# A nanobody against a DUF5615 domain protein

A lysine projects from a helix lined with alanines, aspartates and a histidine on the target, a DUF5615 domain-containing protein from a Flavobacteriales bacterium. All structures and binding effects described here were predicted rather than measured, and could be mistaken.

Target sequence: MKFLIDENLSDKLAAHLDADHPGTQHVKHLRLAAQPDAQLWELARQDGFVILTQDDDFVELSALHGAPPKVVHLAMGNHTTPEWLGIIRANAPAIASFAADPDARLLVLR

Starting nanobody: EVQLVESGGGLVQAGGSLRLSCVASGISSLSDGMAWYRQPPGNERDWVATIEDGETFYADSVKGRFTVSRDNAKNTLYLQMNSLEPEDTATYYCWDVDRRIWGQGTLVTVSS

Modelled complex:
Amino acid sequence: MKFLIDENLSDKLAAHLDADHPGTQHVKHLRLAAQPDAQLWELARQDGFVILTQDDDFVELSALHGAPPKVVHLAMGNHTTPEWLGIIRANAPAIASFAADPDARLLVLR
Amino acid sequence: EVQLVESGGGLVQAGGSLRLSCVASGISSLSDGMAWYRQPPGNERDWVATIEDGETFYADSVKGRFTVSRDNAKNTLYLQMNSLEPEDTATYYCWDVDRRIWGQGTLVTVSS
């Protein structure tokens, strides 16, 4: 799987995660920074991204529309890029199971 | 063409040490973020260590045994591996974070 990383998270996080999850991109690399969440949602659906975000709006879109796209919600305070990498890597088994489950829509990491 | 080439792999007994090198060509400098990954036989590629902006980070399985470093004058990334265990057997790859390119890999085999 590949992530689409929301504007509120670092582009450096995307660069690191691309090693782990090939095809991972940041919204600013796709010229989608400052675009409405609906545009990001539709791109993620069309191009097969999993949305990685701290933003509750994507949780609401997931509840309204379902997958695709799937959403990984980072439901915790602000972290540095190395700390986010540590959290994502520590949860790699849960993320892999989530990605493989055809009925899964939303994974919340606390 | 930018290329990363790892070297220094080989056969070593458990408890031994190796130093891996990753040399870049076709660029004037490595990116500020560089990482080592490894792929054990028959398994997926796993993160090992990162050096970024002068800070170093390690997977729990290698902390205290491995040290990542760099020599910018030589465009070279290093991995010093001490107290090697059979579970460290893998092909080791370097990753240039900003350029998103892999090296070719170097095989490390740790025998009991």

Numbering runs sequentially along each chain, not by an antibody scheme. Each step mutated the parent sequence, the best nanobody up to that point.

At the start, the binder's CDR2 reached the target's Lys12, His16 and Pro82, while CDR3 lay across Ala15, His16, Asp18 and Ala19. Framework residues met the target's Ala19, Asp20 and Arg89.

## Step 1

Owing to Trp95Leu and Arg100His, the predicted complex weakened sharply. In CDR3, Trp95 had rested on the target's Asp18 and Ala19, while Arg100 lay against Ala15, salt-bridged Asp18 and hydrogen-bonded to the Thr24 backbone. The variant had no reliable placement. Histidine, shorter and mostly neutral, probably could not replace arginine.

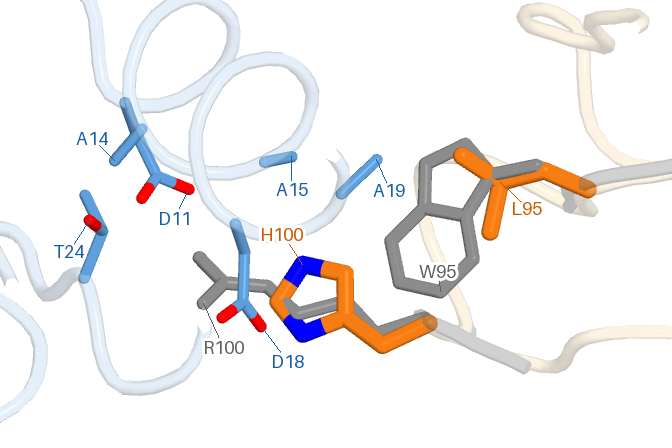
Arg100His and Trp95Leu overlaid on the parent's pose near target Asp18 and Ala19, with old side chains gray, new ones orange and target residues blue. In every panel, a dashed line is a polar contact in that particular model; the discussion ignores those that don't recur across predictions.

## Step 2

The modelled interaction between the target and the Phe57Ile, Val97Ile variant was essentially unaffected. Ile57 in CDR2 kept the target's Pro82 and added Leu85; Ile97 in CDR3 kept Ala15 and His16 and added Lys12. These hydrophobic swaps seemed tolerated, but the extra contacts brought no clear gain, so the parent sequence stayed.

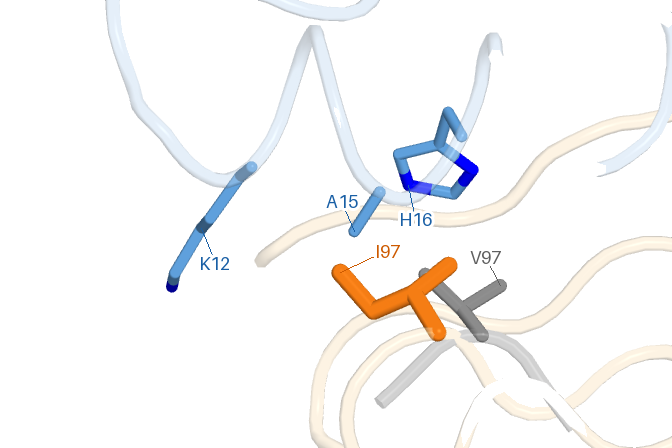
Val97Ile beside target Lys12, Ala15 and His16.

## Step 3

The modelled interface after Glu52Tyr and Arg100Asn was far less stable. Glu52 in CDR2 had salt-bridged the target's Lys12 and hydrogen-bonded to His16. Neutral replacements for it and Arg100 gave up charge pairs at both ends of that helical patch, which may explain why no dependable pose emerged.

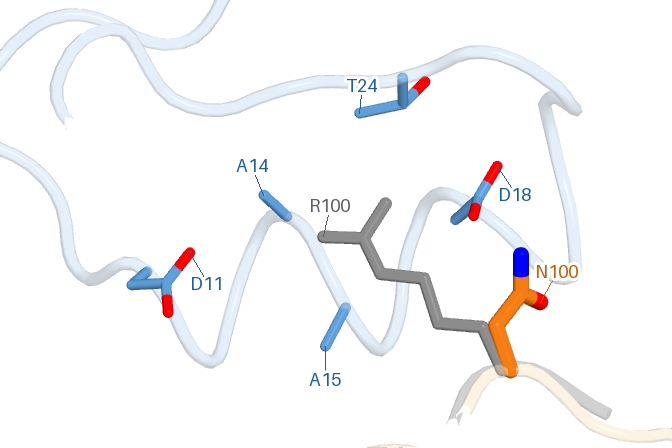
Arg100Asn overlaid on the parent's pose near target Ala15, Asp18 and Thr24.

## Step 4

Under Glu55Lys and Phe57Tyr, predicted binding was better, and the variant became the parent sequence. CDR2 position 55 had no lasting target contact before or after, and Tyr57 sat on the target's Pro82 as phenylalanine had. Aromatic rings suit proline, but these unchanged contacts did not explain the gain.

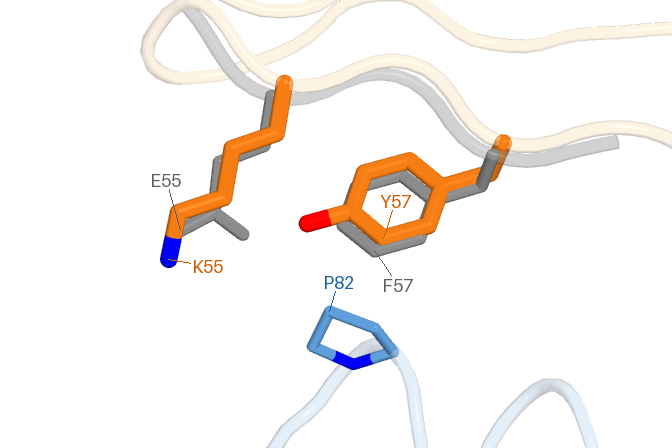
Phe57Tyr and Glu55Lys, shown with target Pro82.

## Step 5

Owing to Asp32Gln, Val97Asn and Arg100Ser, the computed complex weakened greatly and had no trustworthy pose. Asp32 in CDR1 had paired with the target's Lys12, Val97 had covered Ala15 and His16, and Arg100 had held Asp18. Neutral polar replacements sacrificed both charge pairing and hydrophobic cover, so the cost could not be apportioned.

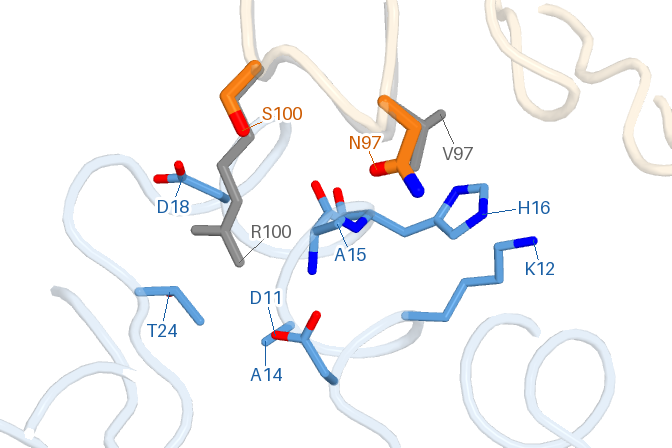
Arg100Ser and Val97Asn overlaid on the parent's pose near target Ala15, His16 and Asp18.

## Step 6

The predicted interaction between the target and the Glu52Asp, Asp98Asn variant suffered badly, leaving its placement uncertain. Aspartate kept the charge at position 52 but perhaps fell short of the target's Lys12 and His16. Asp98 in CDR3 had only grazed Lys12, though losing a nearby charge may also have mattered.

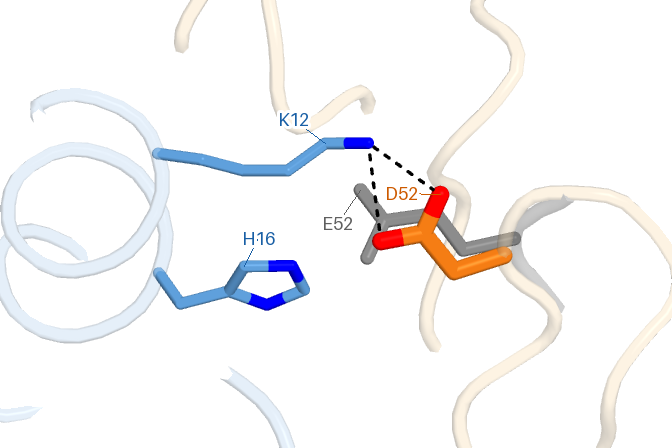
Glu52Asp with target Lys12 and His16.

## Step 7

After Glu52Lys and Tyr57Leu, the modelled interface was much less stable, with no credible pose. Lysine put a positive charge where glutamate had paired with the target's Lys12, plausibly causing repulsion, while leucine removed the ring that had lain on Pro82.

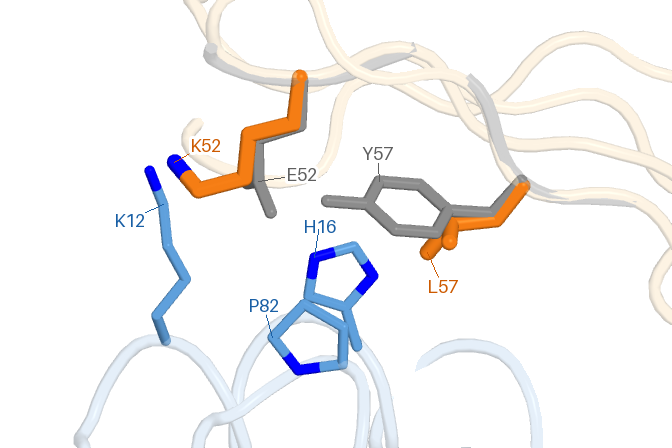
Glu52Lys and Tyr57Leu overlaid on the parent's pose near target Lys12, His16 and Pro82.

## Step 8

Under Gly33Asp, Glu52Leu and Trp95Thr, predicted binding was better, and all were carried forward. In CDR1, where glycine had made no steady contact, Asp33 took over Glu52's salt bridge to the target's Lys12 and hydrogen bond to His16. Leu52 nestled against His16, Thr81 and Pro82. The binder's Asp53 also paired with Lys12, and its Thr50 hydrogen-bonded to the target's Arg89.

Thr95 gave up tryptophan's contacts with the target's Asp18 and Ala19, so that ring was dispensable here. Moving the acid to position 33 apparently freed position 52 for hydrophobic packing, although no mutation was tested alone.

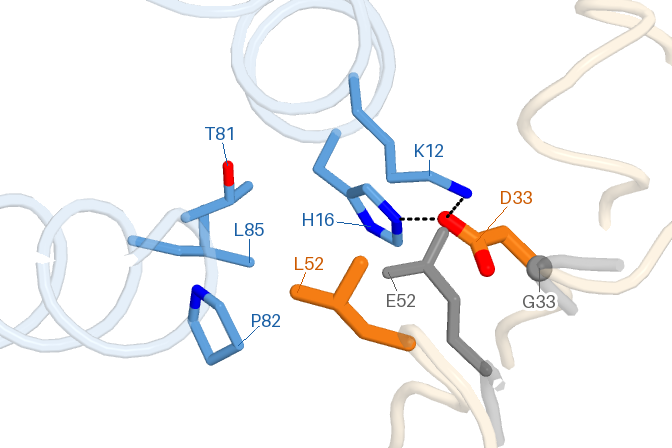
Glu52Leu and Gly33Asp among target Lys12, His16, Thr81 and Pro82.

## Step 9

Owing to Asp53Glu and Arg100Leu, the predicted complex weakened severely. Glu53 in CDR2 left the target's Lys12 for Pro82, despite retaining its charge. Leu100 still touched Ala15 but lost Asp18 and the Thr24 backbone. Nonpolar contact seemed a poor exchange for the salt bridges.

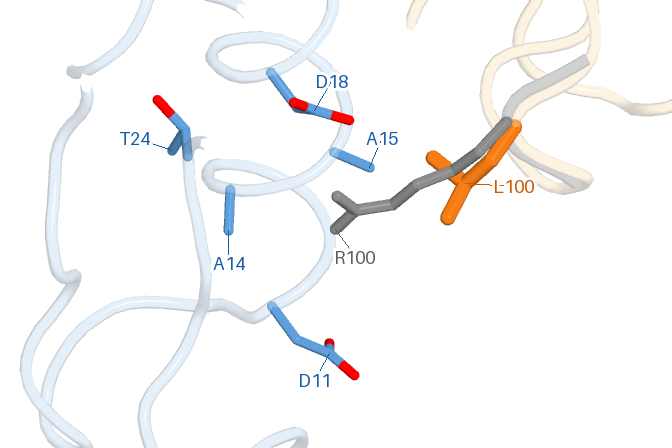
Arg100Leu near target Ala15, Asp18 and Thr24.

## Step 10

The computed interaction between the target and the Thr50Gln, Arg100Leu variant suffered heavily, and its pose was unresolved. Leucine again could not pair with the target's Asp18. The longer glutamine may also have fitted poorly where Thr50, in CDR2, had hydrogen-bonded to Arg89.

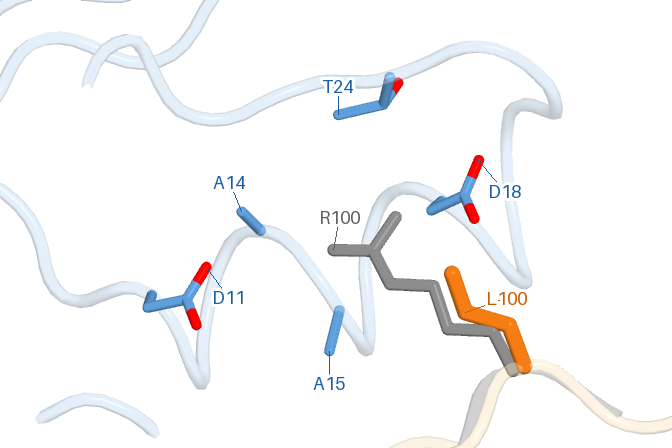
Arg100Leu overlaid on the parent's pose near target Ala15, Asp18 and Thr24.

## Step 11

The predicted interface after Asp33Asn, Leu52Phe and Tyr57Phe was far less stable, without a reliable pose. Asparagine could still hydrogen-bond but lacked the charge to pair with the target's Lys12. Phe52 may have crowded His16 and Pro82, and Phe57 dropped the hydroxyl from the ring on Pro82.

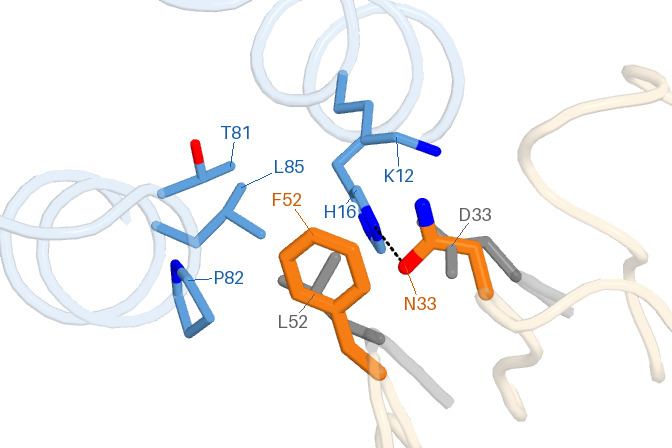
Leu52Phe and Asp33Asn near target Lys12, His16 and Pro82.

## Step 12

Under Leu52Pro, Asp53Met and Tyr57Leu, computed binding was much worse. Pro52 lost the target's His16, Thr81 and Pro82, Met53 lost Lys12, and Leu57 merely brushed Pro82 and Leu85. CDR2 had largely let go, perhaps reshaped by proline, and the binder's Arg100 also lost its bond to the target's Thr24 backbone.

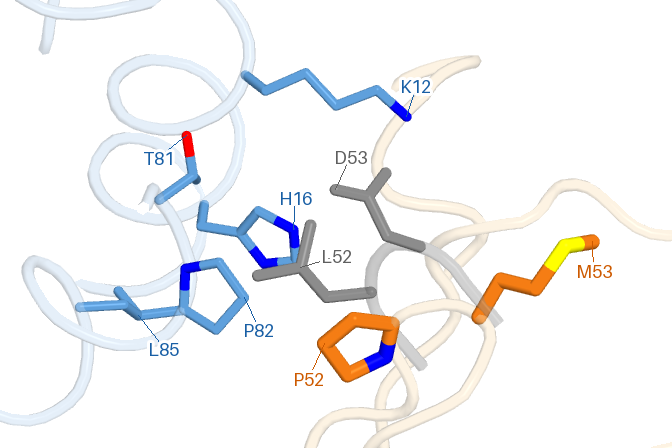
Leu52Pro and Asp53Met near target Lys12, His16, Thr81 and Pro82.

## Step 13

Owing to Thr50Ser and Lys55Ser, the predicted complex strengthened, giving a new parent sequence. Neither serine held a steady target contact. Position 50 and the binder's Tyr37 both lost hydrogen bonds to the target's Arg89, and Leu52 left Thr81. These losses did not account for the improvement, but suggested that those contacts were optional.

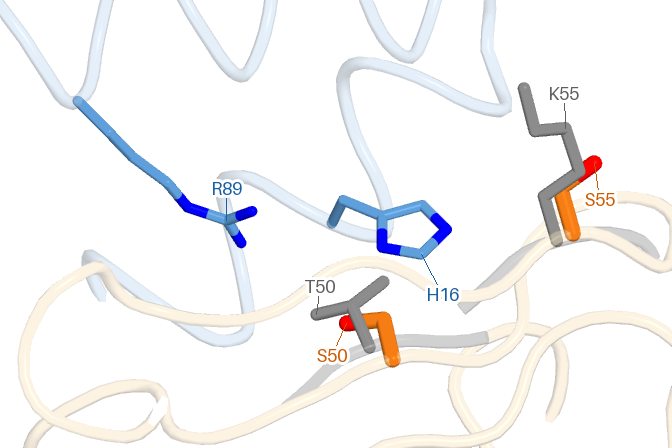
Thr50Ser and Lys55Ser, shown with target His16 and Arg89.

## Step 14

The modelled interaction between the target and the Asp33Arg, Arg100Phe variant suffered greatly, and no convincing pose remained. Arg33 replaced the partner of the target's Lys12 and His16 with a bulky, probably repulsive cation. Phe100 offered no charge to Asp18.

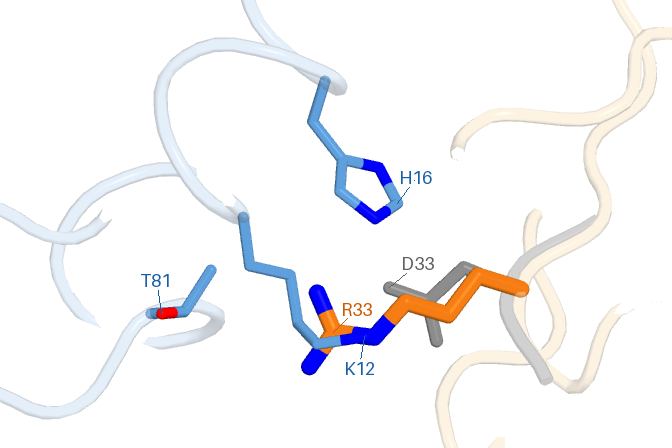
Asp33Arg overlaid on the parent's pose near target Lys12, His16 and Thr81.

## Step 15

After Asp53Gln and Asp98Ala, the computed interface was much less stable and could not be placed with confidence. Both aspartates had salt-bridged the target's Lys12 in this parent sequence. Asp33 remained, suggesting that it could not hold the lysine well enough without them.

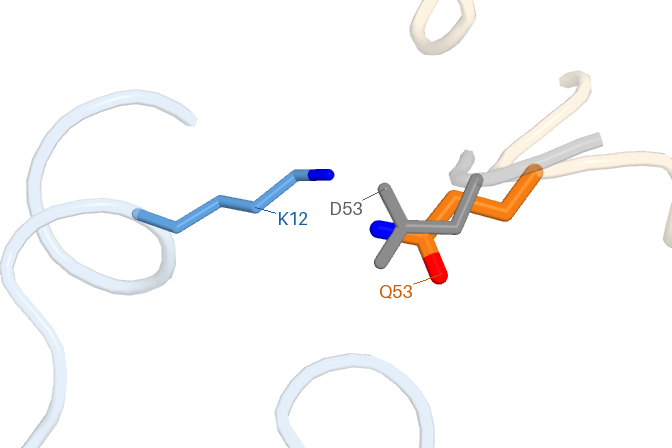
Asp53Gln with target Lys12.

## Step 16

Under Asp33Glu, Leu52Gly and Asp98Thr, predicted binding was far worse. Glu33 preserved the salt bridge to the target's Lys12 and the hydrogen bond to His16, but not aspartate's close packing. Gly52 abandoned His16 and Pro82, and Thr98 lost Lys12. Keeping an acid at position 33 apparently could not offset those losses.

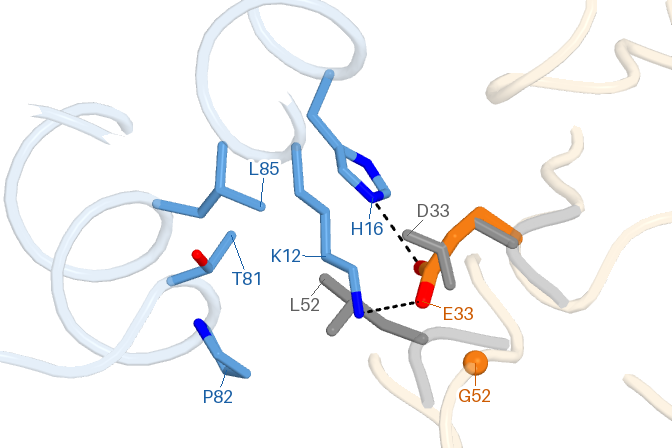
Asp33Glu and Leu52Gly near target Lys12, His16 and Pro82.

## Step 17

Owing to Tyr57Phe and Arg100Asn, the modelled complex weakened drastically, with no dependable pose. Phenylalanine had contacted the target's Pro82 in the starting design, so the likelier cause was short, neutral Asn100 replacing arginine's packing on Ala15 and salt bridge to Asp18.

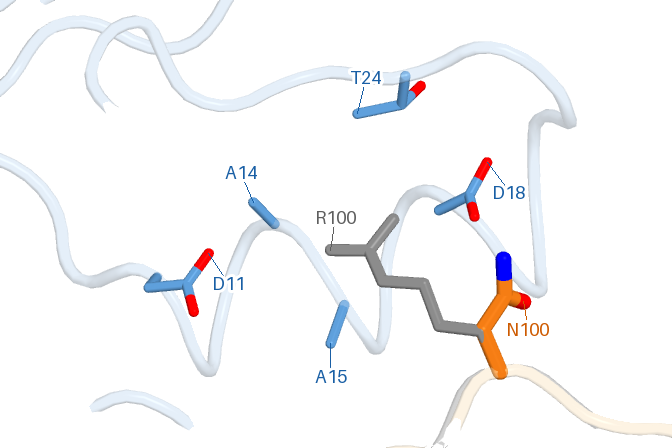
Arg100Asn overlaid on the parent's pose near target Ala15 and Asp18.

## Step 18

The predicted interaction between the target and the Asp33Thr, Asp53Ser variant suffered severely, leaving the pose undetermined. Both aspartates had paired with the target's Lys12, and Asp33 had also bonded to His16. Small hydroxyl groups presumably could not substitute for their charge.

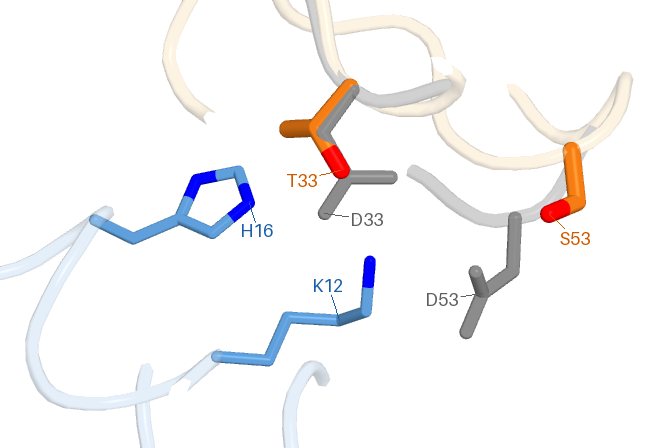
Asp33Thr and Asp53Ser overlaid on the parent's pose near target Lys12 and His16.

## The resulting design

The best design came from step 13 and carried Gly33Asp, Thr50Ser, Glu52Leu, Glu55Ser, Phe57Tyr and Trp95Thr. It was predicted to bind far better than the start, with a confidently modelled interface.

Final nanobody: EVQLVESGGGLVQAGGSLRLSCVASGISSLSDDMAWYRQPPGNERDWVASILDGSTYYADSVKGRFTVSRDNAKNTLYLQMNSLEPEDTATYYCTDVDRRIWGQGTLVTVSS

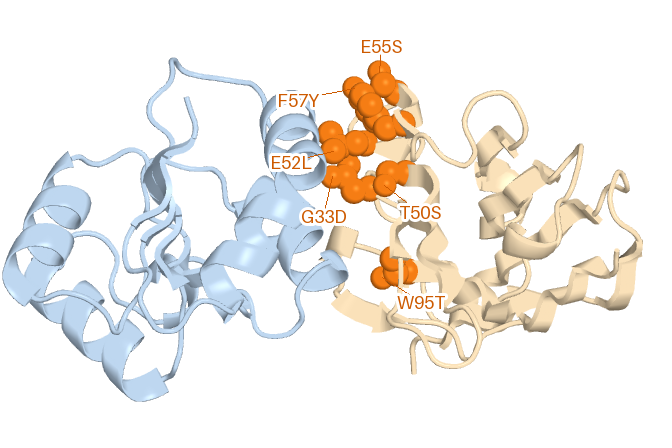
The final complex, with the target pale blue, the binder pale orange and side chains that differ from the start as orange spheres.

## What this target wants

The predictions favor acids around the target's Lys12, supplied by binder Asp33, Asp53 and Asp98, with Asp33 also bonding to His16. They favor Arg100 opposite the target's Asp18: every variant lacking it fared far worse, although each carried other mutations.

The preferred packing came from binder Leu52 against the target's His16 and Pro82, Tyr57 on Pro82, and Val97 over Ala15 and His16. In the framework, Tyr37, Arg45 and Trp102 gathered around the target's Ala19 and Asp20, and Trp47 lay on Arg89, though none was varied. Small polar residues were accepted at binder positions 50, 55 and 95.

The predictions argue against positive charge facing the target's Lys12, against removing its acidic partners without replacement, and against glycine, proline or aromatic rings at binder position 52. Even aspartate and glutamate should not be assumed interchangeable, since reach appeared to matter alongside charge.